Binder design against a DUF4873 domain-containing protein from Pseudonocardia

The binder covers a patch of beta strands and neighbouring loops on this DUF4873 domain-containing protein from Pseudonocardia. The strands display arginines among smaller side chains, and one loop presents a proline and a tryptophan. The 79-residue minibinder meets this surface with its first and fourth helices. All structures and binding effects described here come from computation, and none is measured.

Target sequence: MDEDDYAGPATVEVAGRELAVWARMVAVFEPTDGQTHWSGRLNSDHTLHELLDGSSTEITLRTTDGRATGKIGDPDPWGRYRVTGTGHPPFPPAPFPPAPVPLS

Starting binder sequence: PSERLRLRALKQVEKIMKESGTVSARNLAEFERLIKRYEKSGSVNDFIRAMNFAMKVAKSERLRKELYLHFDGIEDLLQ

Co-folded model of the target and the binder:
């Protein structure tokens, strides 16, 4: 079952540079604060590692149909980066699916 | 070695759980205890126990989707 709300190419804007990355992203509306929260996993990228050099910083993440500012954090054991933000995500919203039971 | 990568993965899970704000302090303390148990043993079984606990207590849709997103590839750490 596909659980990602977006999987595909994206552009990360950081430190005055634009880098093409592969991104998987999810977004969830939180009734308690009335905002949508989104999170993404960016595939490993040598240039991104050099620009960040282990720092956490603000970035802009962009796809064909959206853009959003967020924060990028430390890479995981596979060298992939976690990005997070609030508000409209940097990708188009998924269609309203029926509330399905997850299929194996 | 894989033992250190497993610990880094568990620490990342802990960070995500803490930042979500949806896991009780009691459950976070238990997860931390399971991480320390793995850190001492280095065993894959203790790693699996810790990961299963995290998935059990991650009840919010937001937390579950985020954990699923960031755990793709976890099977590489089980060898």
């Amino acid at each position: 079952m596909d659980e990602d709300d977006y999987a595909g190419p994206a552009t990360v804007e950081v430190a005055g540079r634009e880098l093409a990355v592969w991104a998987r992203m999810v977004a969830v509306f939180e009734p308690t604060d009335g905002q949508t929260h989104w999170s993404g996993r960016l595939n490993s990228d040598h240039t991104l590692h050099e620009l960040l050099d282990g720092s956490s910083t603000e970035i802009t993440l962009r796809t064909t149909d959206g853009r959003a500012t967020g924060k990028i954090g430390d890479p995981d054991p596979w060298g992939r980066y976690r990005v997070t933000g609030t508000g409209h995500p940097p990708f188009p919203p998924a269609p309203f699916p029926p509330a399905p039971v997850p299929l194996s | 070695p894989s033992e250190r990568l497993r610990l880094r993965a568990l620490k990342q899970v802990e960070k995500i759980m803490k930042e979500s704000g949806t896991v009780s302090a009691r459950n976070l303390a238990e997860f931390e205890r399971l991480i320390k148990r793995y850190e001492k043993s280095g065993s894959v079984n203790d790693f699996i126990r810790a990961m299963n606990f995290a998935m059990k207590v991650a009840k919010s849709e937001r937390l579950r989707k985020e954990l699923y997103l960031h755990f793709d590839g976890i099977e590489d750490l089980l060898q």

Each trial makes one replacement in the parent, the best design so far, and is judged against it.

The first trial is G73D, in helix 4, where the glycine only grazes target W78. The G73D form is predicted to grip the target more tightly, and it becomes the parent. The aspartate rests against W78 and forms a salt bridge with target R80, although binder D72 loses its hydrogen bond to that arginine. Placing a negative charge beside R80 probably accounts for the gain.

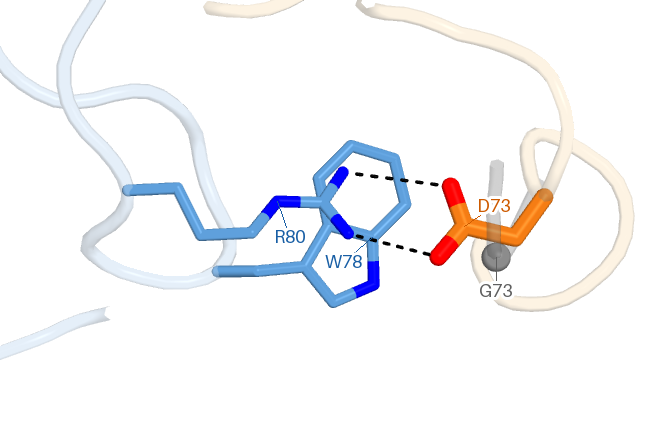
G73D beside target W78 and R80, with the old side chain gray, the new one orange and target residues blue. Each close-up shows one of several predicted models, with close polar atoms joined by dashes; only those that persist from model to model count as bonds in the text.

L69Q changes a helix 4 leucine that lies against target R24, S39, G40 and R41 and hydrogen-bonds to R41 through the backbone. Following L69Q, the modelled complex is far less stable, so the leucine stays. No reliable pose emerges. Glutamine is similar in size, but its polar amide is probably a poor substitute for a hydrophobic group pressed against the strands.

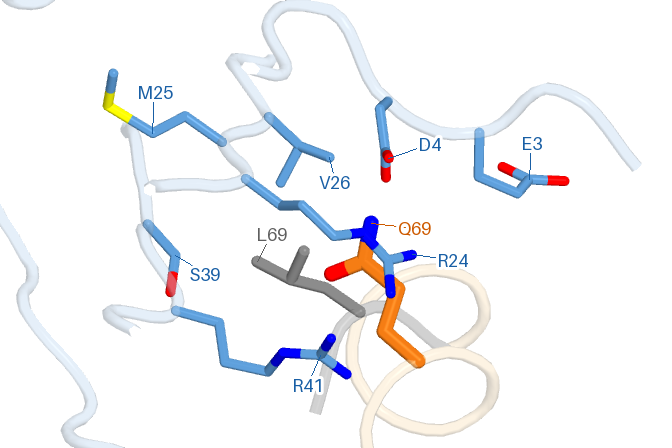
L69Q placed on the parent's pose, with target E3, D4, R24, M25, V26, S39 and R41.

E61S shortens a helix 4 glutamate that leans on target V28. Put simply, E61S is expected to leave the binder sticking just about as before, and the parent is unchanged. The serine makes no lasting contact with the target, which suggests that the touch on V28 is worth little.

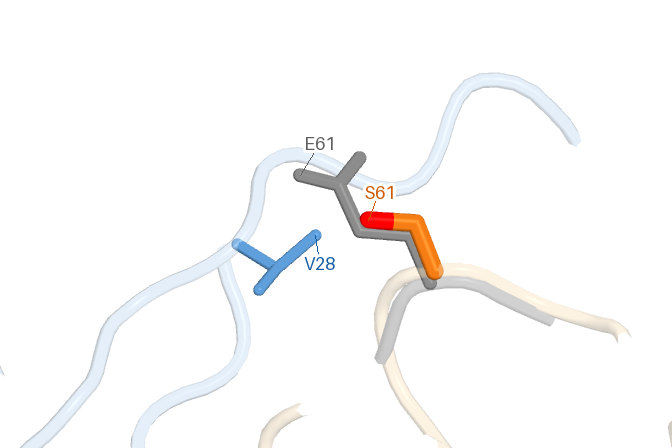
E61S next to target V28.

E19R reverses the charge of a helix 1 residue that forms a salt bridge with target R82. As for E19R, the binder ends up with much worse predicted binding, and E19 is kept. The variant cannot be placed with confidence. The likely cause is that an attraction to R82 gives way to repulsion between arginines.

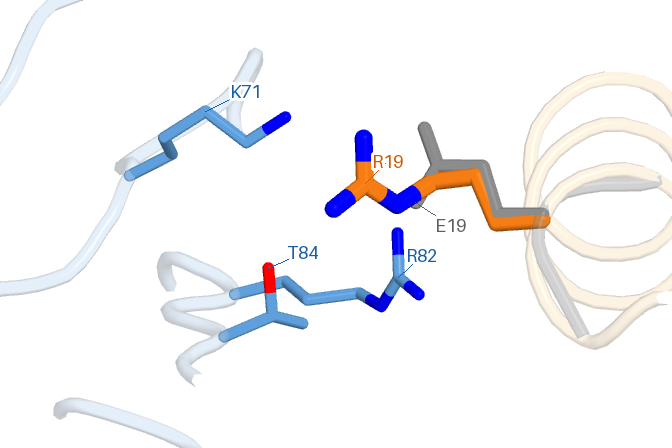
E19R placed on the parent's pose, with target K71, R82 and T84.

E66L replaces a helix 4 glutamate that packs and hydrogen-bonds with target S39 and also pairs with target R82. Swapping in E66L is predicted to leave a far weaker binder, and it is dropped. No dependable pose is found. Leucine can offer neither the hydrogen bond nor the charge, so it probably leaves these polar groups covered without a partner.

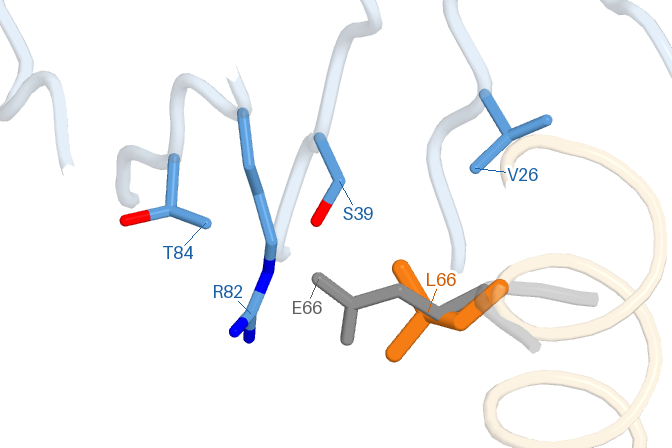
E66L among target V26, S39, R82 and T84.

E66R puts a long, positive side chain in place of that same glutamate between target S39 and R82. The E66R form is computed to grip much less tightly, so E66 remains. Its position on the target is again uncertain. Since both a neutral hydrophobe and a polar cation fare badly, the site appears to need the carboxylate itself.

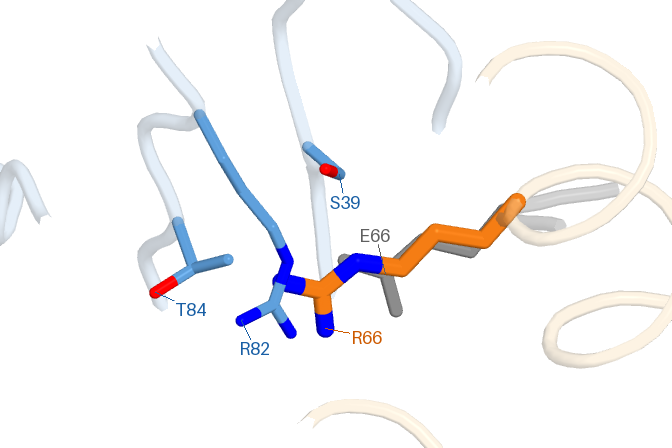
E66R placed on the parent's pose, with target S39, R82 and T84.

Y68R changes a helix 4 tyrosine that, in the current parent, just brushes target R24. Following Y68R, the predicted complex is more stable, and the new parent is G73D/Y68R. The arginine only skims M1 and D2 at the target's acidic N-terminus. These faint contacts do not explain the improvement.

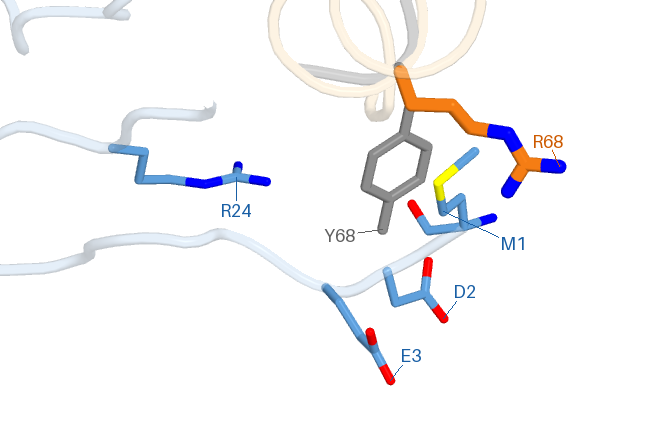
Y68R near target M1, D2, E3 and R24.

L69F enlarges the leucine seated on target R24, V26, S39, G40 and R41. Put simply, L69F makes the binder stick far less tightly in the prediction, and it is not adopted. The ring keeps most of those contacts and the backbone hydrogen bond, trading S39 for target M25. Elsewhere, binder R62 gives up its hydrogen bond to target H37 and pairs with target E30, and the helix 1 contacts shift. The ring may be nudging the whole binder out of place. Together with L69Q, this suggests that both shape and hydrophobicity matter here.

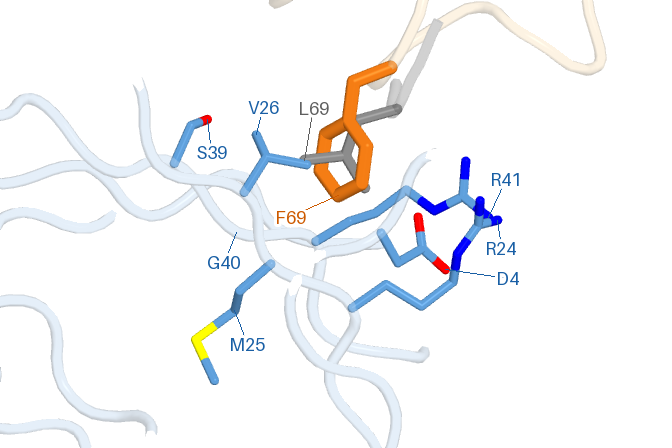
L69F with target D4, R24, M25, V26, S39, G40 and R41.

F71W enlarges a helix 4 phenylalanine that has only glancing contact with target W78. As for F71W, the binder is expected to end up binding worse, so F71 is retained. The tryptophan finds no steady partner on the target. Binder K15 gains a salt bridge with target D74, but binder E66, L69 and H70 lose hydrogen bonds or packing with target S39. The added bulk plausibly disturbs how helix 4 sits.

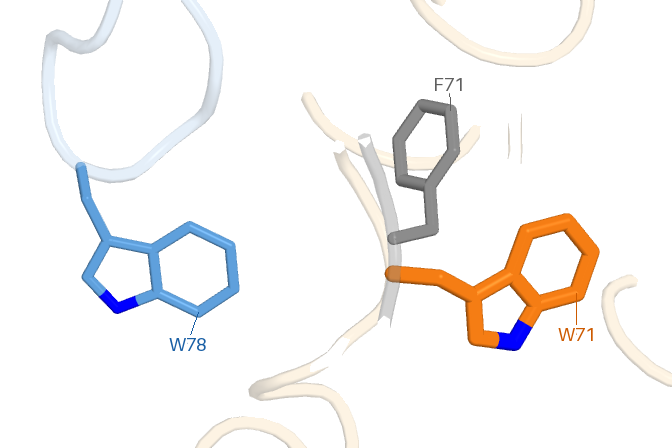
F71W near target W78.

D73V replaces the binder aspartate that rests on target W78 and pairs with target R80. Swapping in D73V gives a much weaker predicted binder, and D73 stays. No trustworthy pose results. Valine cannot pair with R80, and its branched side chain suits helices poorly. Aspartate outperforms both glycine and valine, which points to charge as its likely advantage.

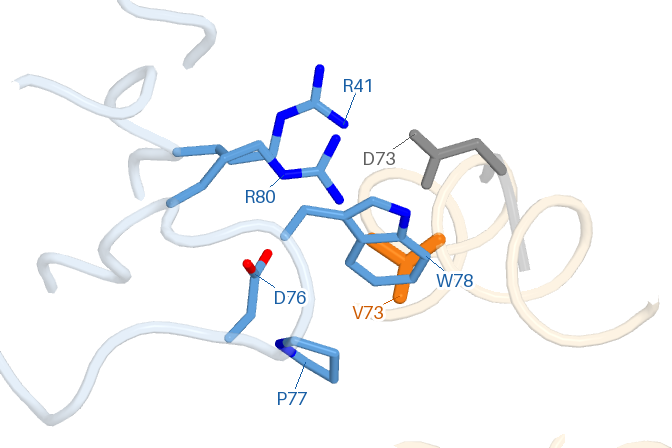
D73V placed on the parent's pose, with target R41, D76, P77, W78 and R80.

R68E reverses the charge of the binder arginine that skims target M1 and D2. The R68E form is predicted to grip about as tightly, and the parent keeps R68. The glutamate grazes target E3, while binder K65 loses its salt bridge to target D5 and its packing on target V26. Because opposite charges do about equally well, the earlier gain may owe more to removing tyrosine than to adding a positive charge.

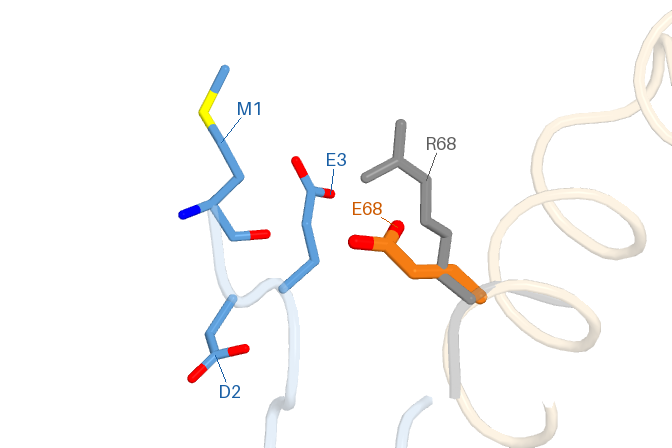
R68E near target M1, D2 and E3.

H70Y changes a helix 4 histidine that hydrogen-bonds to target S39 and lies against target R41 and R82. Following H70Y, the computed complex is far less stable, and the histidine is kept. The prediction settles on no clear pose. Tyrosine can form hydrogen bonds too, but its longer side chain probably cannot reach S39 correctly while fitting between the arginines.

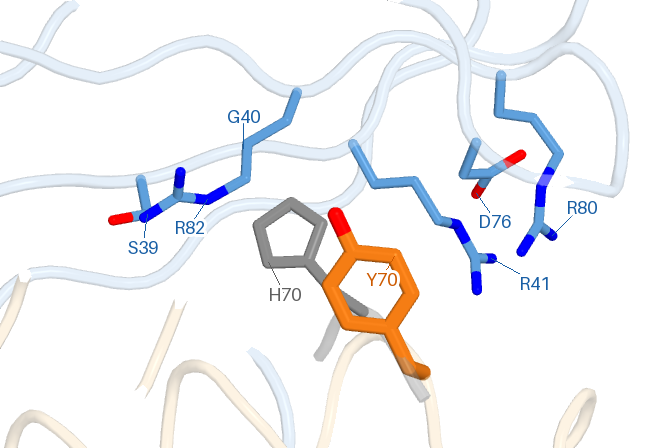
H70Y with target S39, G40, R41, D76, R80 and R82.

D72E adds a methylene group to a helix 4 aspartate that forms salt bridges with target R24 and R41. Put simply, D72E is predicted to make the binder stick far more tightly, and G73D/Y68R/D72E becomes the parent. The glutamate keeps the same partners. Binder D73 now also pairs with R41, and binder R68 pairs with target D4, though it comes close to the like-charged R24. Some contacts go, including the salt bridge from binder K65 to target D5. The extra reach may let the helix settle into a better arrangement of charges.

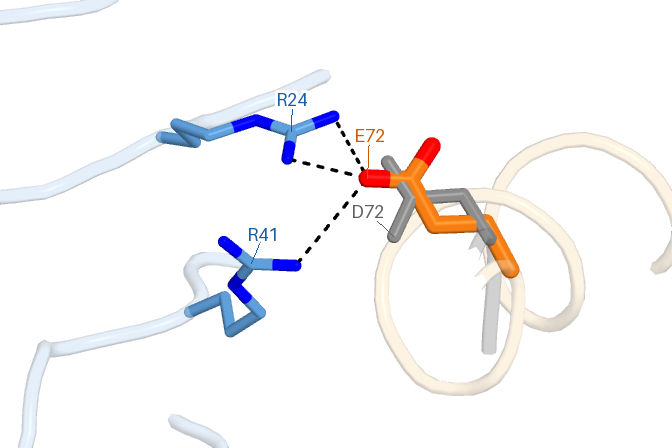
D72E with target R24 and R41.

Q12F replaces a helix 1 glutamine that hydrogen-bonds to the backbone of target P75 and lies against target D76. As for Q12F, the binder ends up with worse modelled binding, so Q12 stays. The ring spreads over target D74, P75, D76 and R82, and binder K15 and H70 gain contacts with that loop. However, the bond to P75 disappears, as do the links from binder E66 to target S39 and binder R68 to target D4. The wider packing apparently does not repay these polar losses.

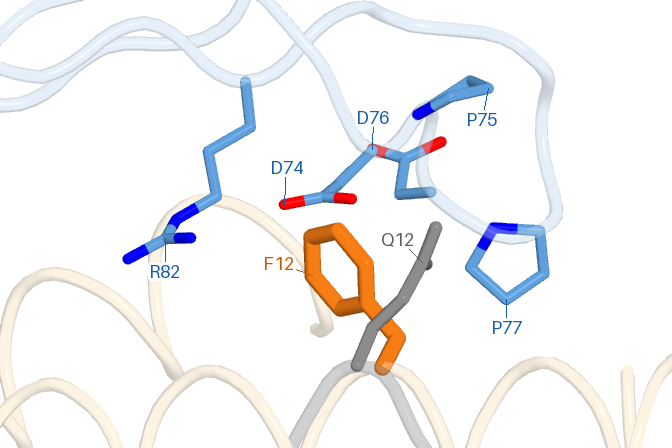
Q12F with target D74, P75, D76, P77 and R82.

H70F replaces the histidine that hydrogen-bonds to target S39, lies against target R41 and R82, and in this parent also makes a backbone hydrogen bond with target R80. Swapping in H70F is expected to leave a far weaker binder, and it is set aside. Its pose is unresolved. Phenylalanine cannot hydrogen-bond to S39, and the similar result with tyrosine suggests that histidine's compact, polar ring is what fits.

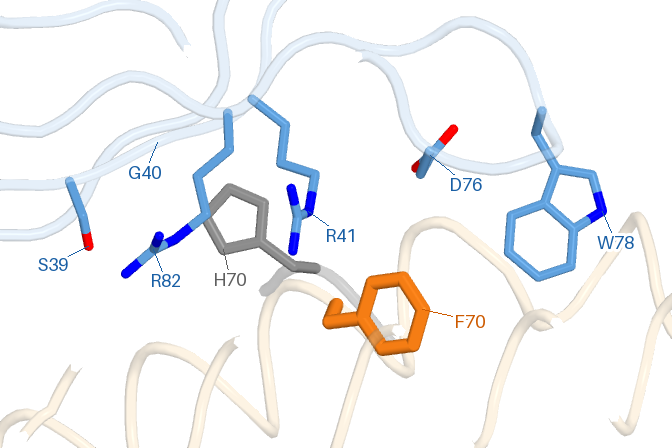
H70F with target S39, G40, R41, D76, W78 and R82.

I16D puts an acid in place of a helix 1 isoleucine that leans on target R82. The I16D form is predicted to grip much less tightly, and I16 remains. No convincing pose appears. An acid near an arginine looks attractive, but binder E19 and E66 already pair with R82. The aspartate may crowd their negative charges while removing useful hydrophobic packing.

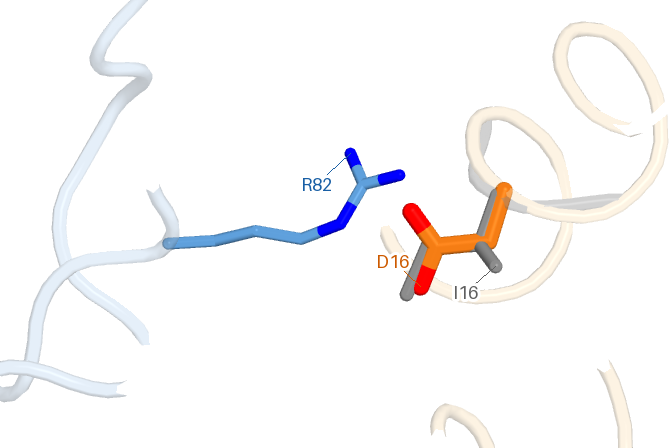
I16D placed on the parent's pose, with target R82.

Q12H substitutes a polar ring for the glutamine that bonds to the backbone of target P75 and touches target D76. Following Q12H, the modelled complex is less stable, and the parent keeps Q12. The histidine preserves both contacts and adds packing on target D74. Binder R8 gains hydrogen bonds to the loop's backbone, while the binder's own D76 stops packing on target W78. These changes do not clearly explain the decline, but with Q12F they suggest that this loop prefers a flexible side chain to a ring.

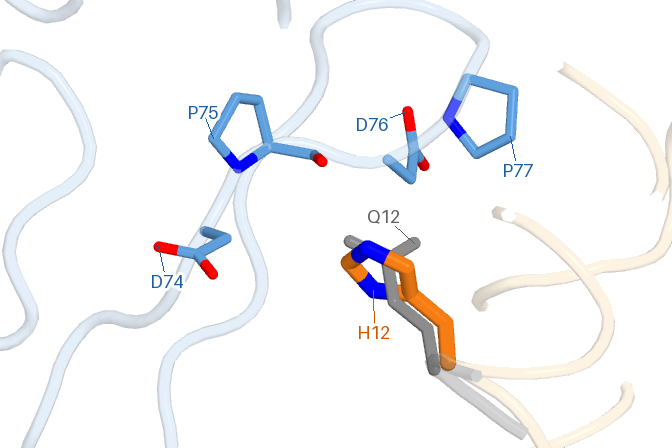
Q12H with target D74, P75, D76 and P77.

K65P changes a helix 4 lysine that now rests only on target V28. Put simply, K65P makes the binder stick far less tightly in the prediction, so the lysine is kept. The variant has no well-defined pose. Proline lacks the backbone NH needed within a helix, and it probably distorts the segment carrying binder E66, L69 and H70.

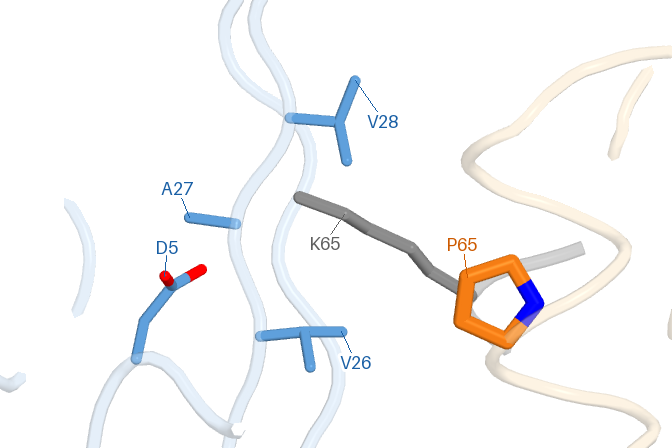
K65P placed on the parent's pose, with target D5, V26, A27 and V28.

The best design overall is G73D/Y68R/D72E. It is predicted to bind far better than the starting design, and its interface is modelled with confidence.

Final binder sequence: PSERLRLRALKQVEKIMKESGTVSARNLAEFERLIKRYEKSGSVNDFIRAMNFAMKVAKSERLRKELRLHFEDIEDLLQ

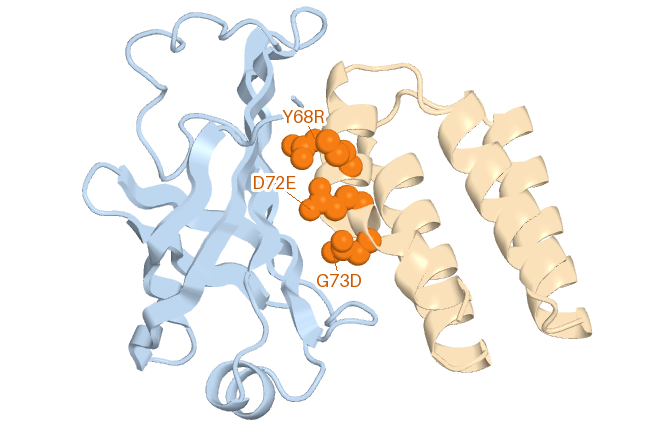
The final complex, with the target pale blue, the binder pale orange and the side chains that differ from the start as orange spheres.

The predictions favor a binder that meets this target's arginines with well-placed acids: E19 and E66 for target R82, E72 for target R24 and R41, and D73 for target R41 and R80. Reach matters as well as sign, since glutamate is strongly preferred to aspartate at binder position 72. Among these charges, the predictions favor leucine at 69 against the strands, histidine at 70 bonded to target S39, hydrophobic isoleucine at 16 against target R82, and glutamine at 12 along the loop around target P75.

Binder position 61 tolerates serine, and 68 accepted either charge when tested, with arginine preferred to tyrosine. The predictions argue against removing or reversing the acids at 19, 66 and 73, putting glutamine at 69 or aspartate at 16, introducing rings at 12 or 69 or larger ones at 70 or 71, and interrupting helix 4 with proline.